# An antibody interface with a PaaI family thioesterase

The target is a PaaI family thioesterase from Alphaproteobacteria bacterium: MTLQLPDGYSEIVMENPFLDLVGPIYGRDNEGRIEIGLYADDRHKNPGGVVHGGLLMTLVDNLMGATIHHTVGARYAATVSLNCDFLSATKPGEWISGIGEVTRHTRSMVFIRGDIKADDRLVMSATGIFKFLDKPTTR

The starting antibody Fv, numbered sequentially along its heavy (HC) and light (LC) chains, is: VH: DVQLQESGPSLVKPSQTLSLTCSVTGDLVEKGYWSWIRKFPGNRLEYMGFVFSDEFSFYNPSLKSRISITRDTSKNQYYLDLNSVTTEDTATYYCANGKLYYWGQGTLVTVSA VL: DIVLTQSPATLSVTPGNSVSLSCRASQSVYIKLHWYQQKSHESPRLLIKYISESMSGIPSRFSGSGSGTDFTLSINSVETEDFGMYFCQQSLGLLKTFGGGTKLEIK

All structures and outcomes here are computational predictions of the interface, not measurements.

## The aromatic contacts and CDR-L2

The first variant is HC Phe50His + LC Tyr30Asn. In the starting design, HC Phe50 rests on target Pro17, and LC Tyr30 lies against target Asp41, Asp42 and Arg43. The variant ranks far lower and yields no reliable binding pose. Both replacements are more polar and may cover the target less well, but their effects cannot be separated.

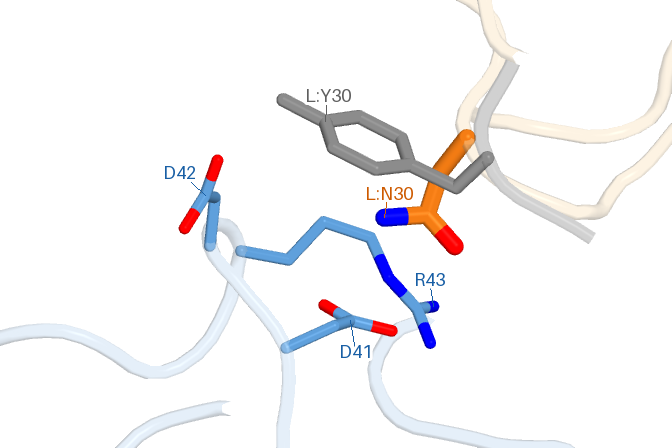
LC Tyr30Asn beside target Asp41, Asp42 and Arg43, with the old side chain gray, the new one orange and target residues blue. Here and below, any dashes link polar atoms that lie close in one sampled model; a bond that most other predictions lack is treated as absent in the text.

LC Tyr50Val + LC Glu53Tyr alters CDR-L2, where Tyr50 hydrogen-bonds to target Glu11 and covers Pro24, while Glu53 hydrogen-bonds to target Tyr26. The modelled interaction gets much weaker, and no dependable pose emerges. Either the loss of the ring at LC 50 or the added bulk at LC 53 could be responsible.

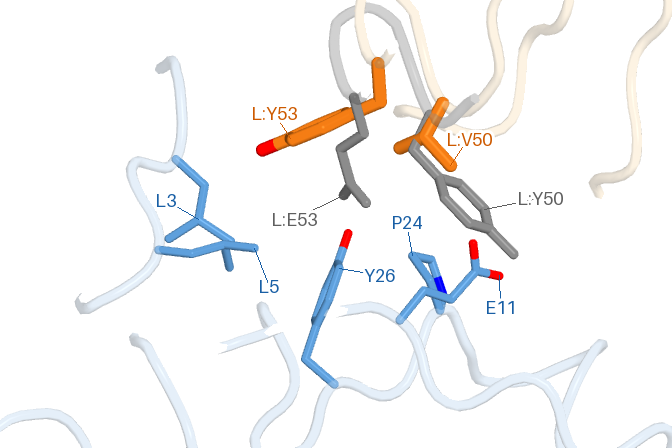
LC Tyr50Val + LC Glu53Tyr near target Glu11, Pro24 and Tyr26.

LC Glu53Gly changes only the residue that hydrogen-bonds to and leans on target Tyr26. It ranks worse. Glycine makes no lasting contact, which suggests that the glutamate's reach to this strand is useful.

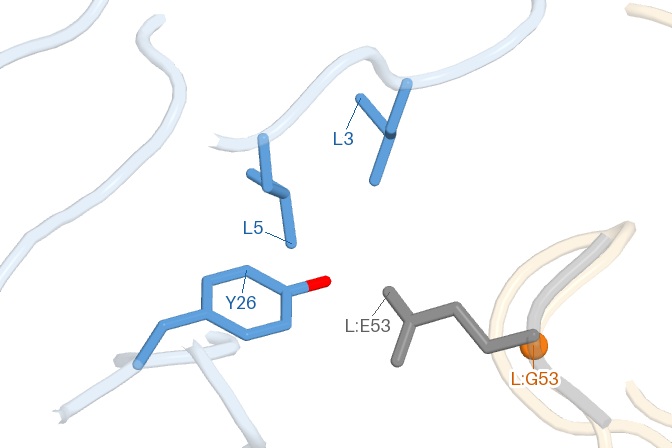
LC Glu53Gly near target Leu3, Leu5 and Tyr26.

## Around target Pro17, Leu21 and Pro24

In HC Tyr33Phe + LC Leu94Glu, the original tyrosine lies along target Glu15, Asn16 and Pro17 and hydrogen-bonds to Asp20; the leucine touches target Leu21. The pair is predicted to diminish binding sharply. HC Phe33 keeps only Glu15 and Pro17, LC Glu94 finds no stable partner, and HC Phe50, Asn97 and Gly98 also lose contacts. The missing hydroxyl and a charge beside a hydrophobic residue are both plausible causes.

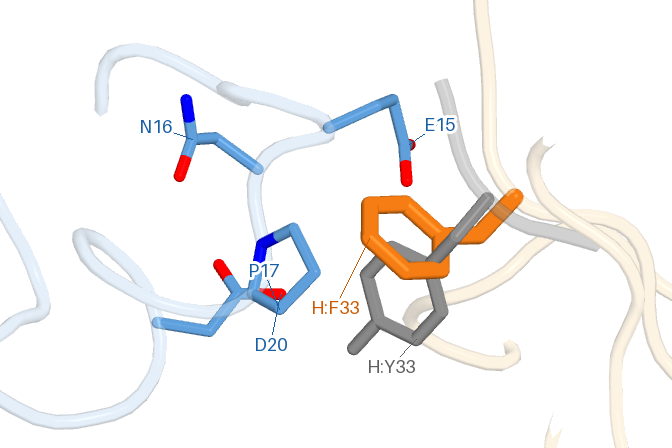
HC Tyr33Phe with target Glu15, Asn16, Pro17 and Asp20.

LC Ile31Trp enlarges a CDR-L1 side chain that sits on target Pro24. This variant ranks lower. The indole meets target Leu3 and Asp41 instead, so it may be too large to settle against the proline.

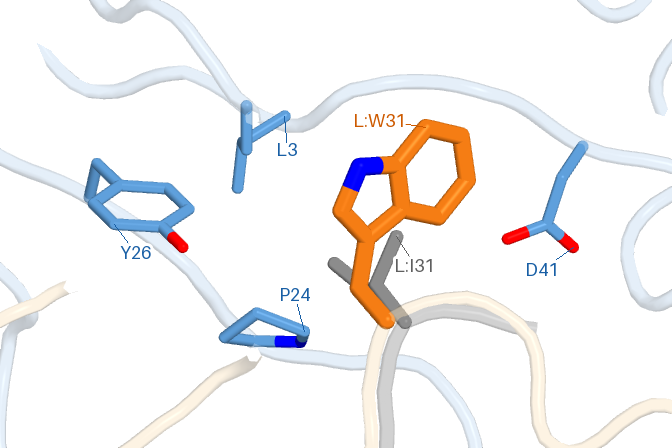
LC Ile31Trp among target Leu3, Pro24, Tyr26 and Asp41.

HC Gly32Ser + LC Tyr50Phe adds a side chain where glycine only grazes target Glu15, and removes the hydroxyl bonded to target Glu11. The ranking is essentially unchanged, so the starting design remains the current lead. The serine touches Glu15, and the phenyl ring still covers Glu11 and Pro24. The hydroxyl looks dispensable, unless the serine compensates for it.

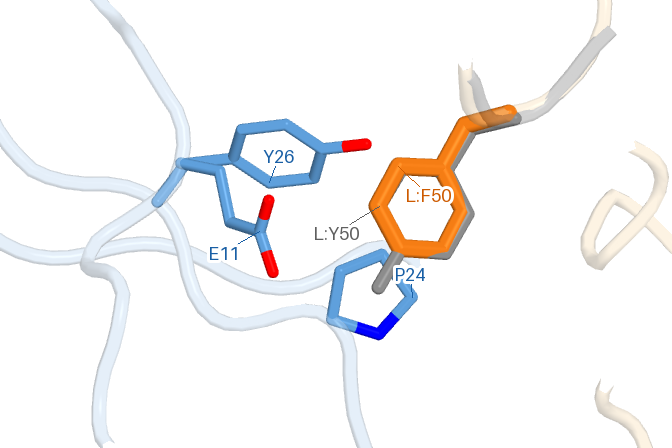
LC Tyr50Phe with target Glu11, Pro24 and Tyr26.

HC Gly32Ser + LC Tyr50Lys repeats the serine near target Glu15 and puts a positive charge in place of the ring on Glu11 and Pro24. It ranks far worse, with no credible pose. Since only LC 50 differs from the previous variant, the drop traces to that position. A flexible cation apparently cannot replace a flat ring, even beside a glutamate.

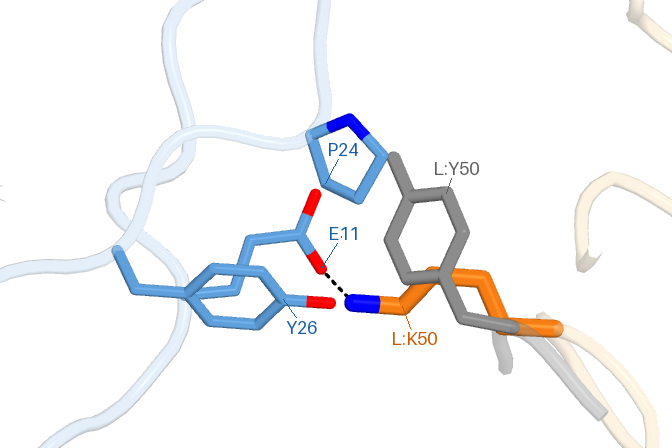
LC Tyr50Lys near target Glu11, Pro24 and Tyr26.

## Between target Glu15 and Arg43

LC Lys32Asp reverses the charge of a residue that hydrogen-bonds to the backbone of target Asp20 and lies near the like-charged Arg43. The mutation is expected to reduce affinity greatly, and the complex cannot be modelled with confidence. Aspartate cannot donate a hydrogen bond to a backbone carbonyl and may be repelled by Asp20, probably outweighing any attraction to Arg43.

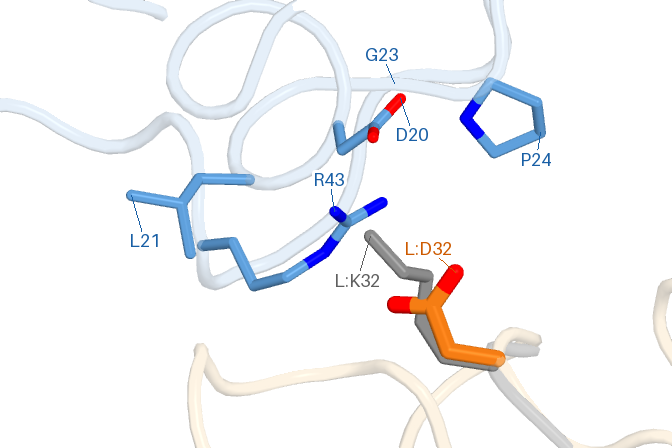
LC Lys32Asp overlaid on the current lead's pose, near target Asp20, Leu21 and Arg43.

HC Phe52Tyr + LC Tyr50Ala adds a hydroxyl to a ring touching target Asn16 and Pro17, and removes the ring over Glu11 and Pro24. The modelled interaction gets weaker. HC Tyr52 keeps Pro17 and hydrogen-bonds to Asn16, while LC Ala50 merely brushes Tyr26. The lost ring is the likelier cause, although neither mutation is tested alone.

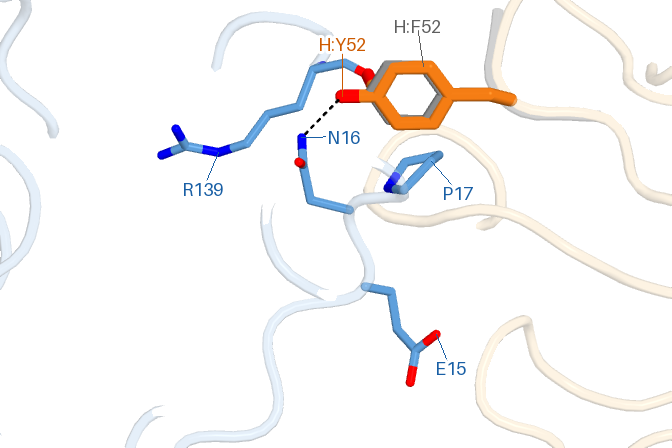
HC Phe52Tyr beside target Glu15, Asn16 and Pro17.

LC Tyr30Thr shrinks the residue lying against target Asp41, Asp42 and Arg43. It ranks about level with the current lead and is not adopted. Threonine loses Asp42 but hydrogen-bonds to Arg43, while LC Lys32 gains contact with Arg43 and LC Ser67 with target Met1. These gains may offset the smaller surface.

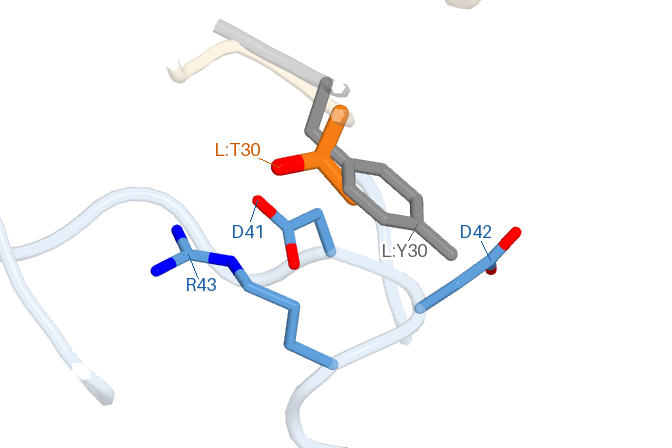
LC Tyr30Thr with target Asp41, Asp42 and Arg43.

HC Gly32Glu + HC Phe52Lys places charges at the glycine skirting target Glu15 and the ring on Asn16 and Pro17. The variant ranks much lower. HC Glu32 presses against the like-charged Glu15, HC Lys52 leaves Pro17, and HC Asn97 and Gly98 lose contacts with Glu15. Repulsion and lost aromatic packing may both contribute.

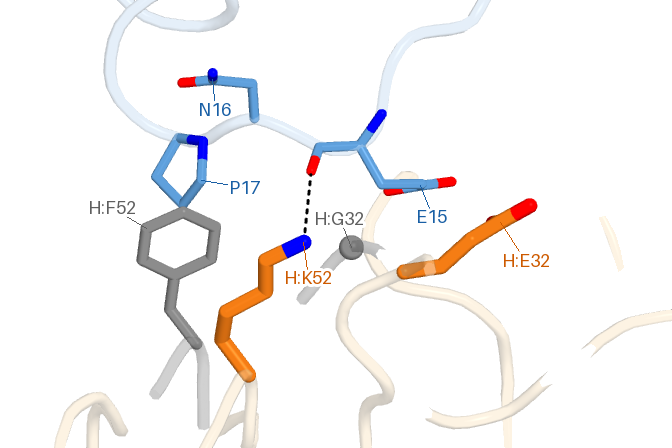
HC Gly32Glu + HC Phe52Lys around target Glu15, Asn16 and Pro17.

## The flanks of the interface

LC Lys49His + LC Leu92Phe changes a framework lysine salt-bridged to target Glu11 and a leucine resting on Arg43. Binding is predicted to diminish markedly. LC Phe92 still meets Arg43, but LC His49 hardly reaches Glu11, and HC Tyr101 stops packing against that glutamate. Histidine is shorter and mostly neutral, making the lost salt bridge the leading suspect.

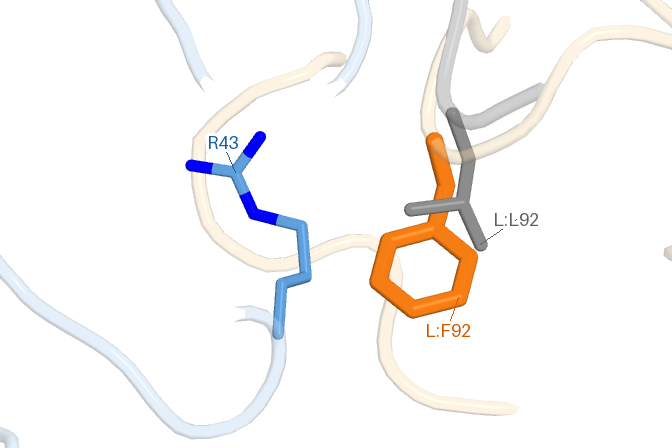
LC Leu92Phe next to target Arg43.

HC Lys31Phe + LC Leu94Phe replaces a lysine hydrogen-bonded to target Tyr76 and the leucine on target Leu21. It ranks higher and becomes the current lead, with both mutations carried forward. HC Phe31 lies against target Lys135 and Thr138, and LC Phe94 spans Pro17 as well as Leu21. Broader nonpolar contact probably helps, though neither ring can be credited alone.

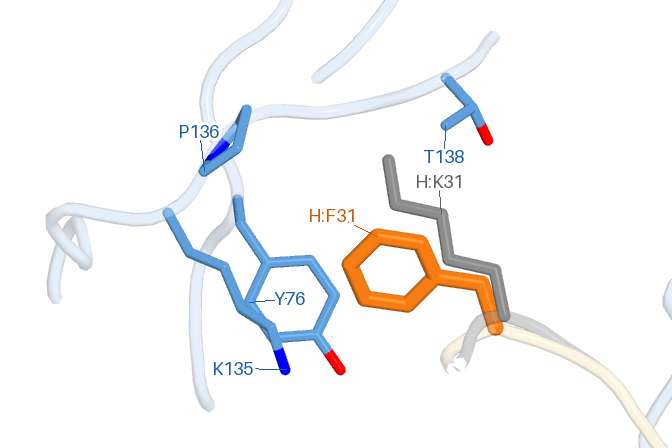
HC Lys31Phe near target Tyr76, Lys135, Pro136 and Thr138.

## CDR-H3 and the acidic residues

HC Lys99Arg alters a residue that salt-bridges to target Glu11 and Asp20, touches Val13 and makes a backbone hydrogen bond with Glu15. The mutation is expected to enhance affinity and joins the current lead. Arginine keeps these polar links and adds hydrogen bonds to the backbone of target Ile12 and Met14, while LC Lys32 gains one to the Leu21 backbone. The guanidinium group's extra donors likely outweigh the packing lost on target Val13 and Tyr26.

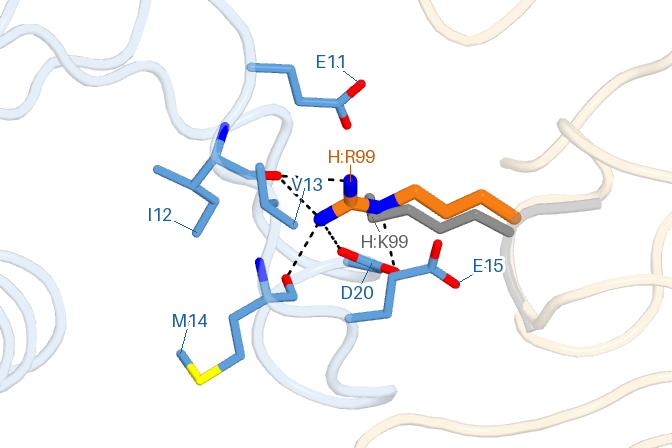
HC Lys99Arg with target Glu11, Ile12, Met14, Glu15 and Asp20.

HC Arg99Tyr + LC Lys32Asp replaces that arginine, which bridges target Glu11 and Asp20, and the lysine bonded to the backbone of Asp20 and Leu21. It ranks far below the current lead and has no trustworthy pose. Both mutations remove positive charge from an acidic patch. LC Lys32Asp was already damaging alone, so the tyrosine's share is unknown.

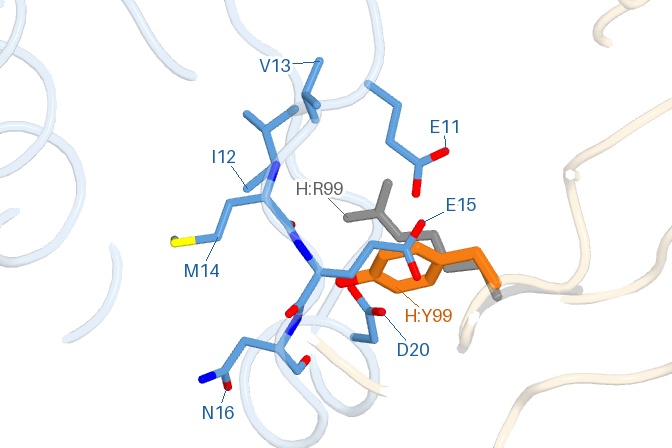
HC Arg99Tyr overlaid on the current lead's pose, near target Glu11, Met14, Glu15 and Asp20.

## The interface as a whole

The best design carries HC Lys31Phe + HC Lys99Arg + LC Leu94Phe. It ranks far better than the start, and its interface is confidently predicted. Here HC Phe31 rests on target Tyr76, so that ring's exact partner is uncertain.

Its sequence is: VH: DVQLQESGPSLVKPSQTLSLTCSVTGDLVEFGYWSWIRKFPGNRLEYMGFVFSDEFSFYNPSLKSRISITRDTSKNQYYLDLNSVTTEDTATYYCANGRLYYWGQGTLVTVSA VL: DIVLTQSPATLSVTPGNSVSLSCRASQSVYIKLHWYQQKSHESPRLLIKYISESMSGIPSRFSGSGSGTDFTLSINSVETEDFGMYFCQQSLGFLKTFGGGTKLEIK

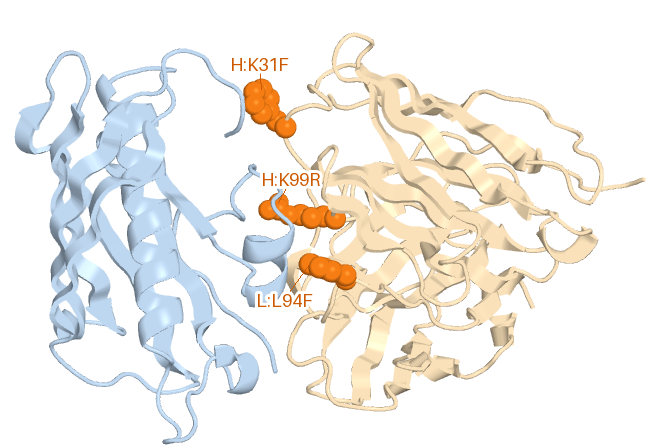
The complete complex, with the target pale blue, the binder pale orange and side chains that differ from the start as orange spheres.

The predictions favor positive charges and hydrogen-bond donors facing target Glu11, Asp20 and the nearby backbone: arginine at HC 99, lysine at LC 32 and probably lysine at LC 49. HC Asn97 and Gly98 hold target Glu15, and HC Tyr33 bonds to Asp20.

They also favor rings around target Pro17, supplied by HC 33, 50, 52 and 56 and LC 94, although paired mutations leave individual contributions uncertain. Target Pro24 is best met by tyrosine or phenylalanine at LC 50 and the compact isoleucine at LC 31, and target Tyr26 by glutamate at LC 53. HC 31 accommodates phenylalanine, and LC 30 accepts either tyrosine or threonine.

The predictions argue against aspartate at LC 32, tryptophan at LC 31, glycine at LC 53 and nonaromatic residues at LC 50. More tentatively, they disfavor acidic side chains beside target Glu15 or Leu21 and the loss of rings on Pro17.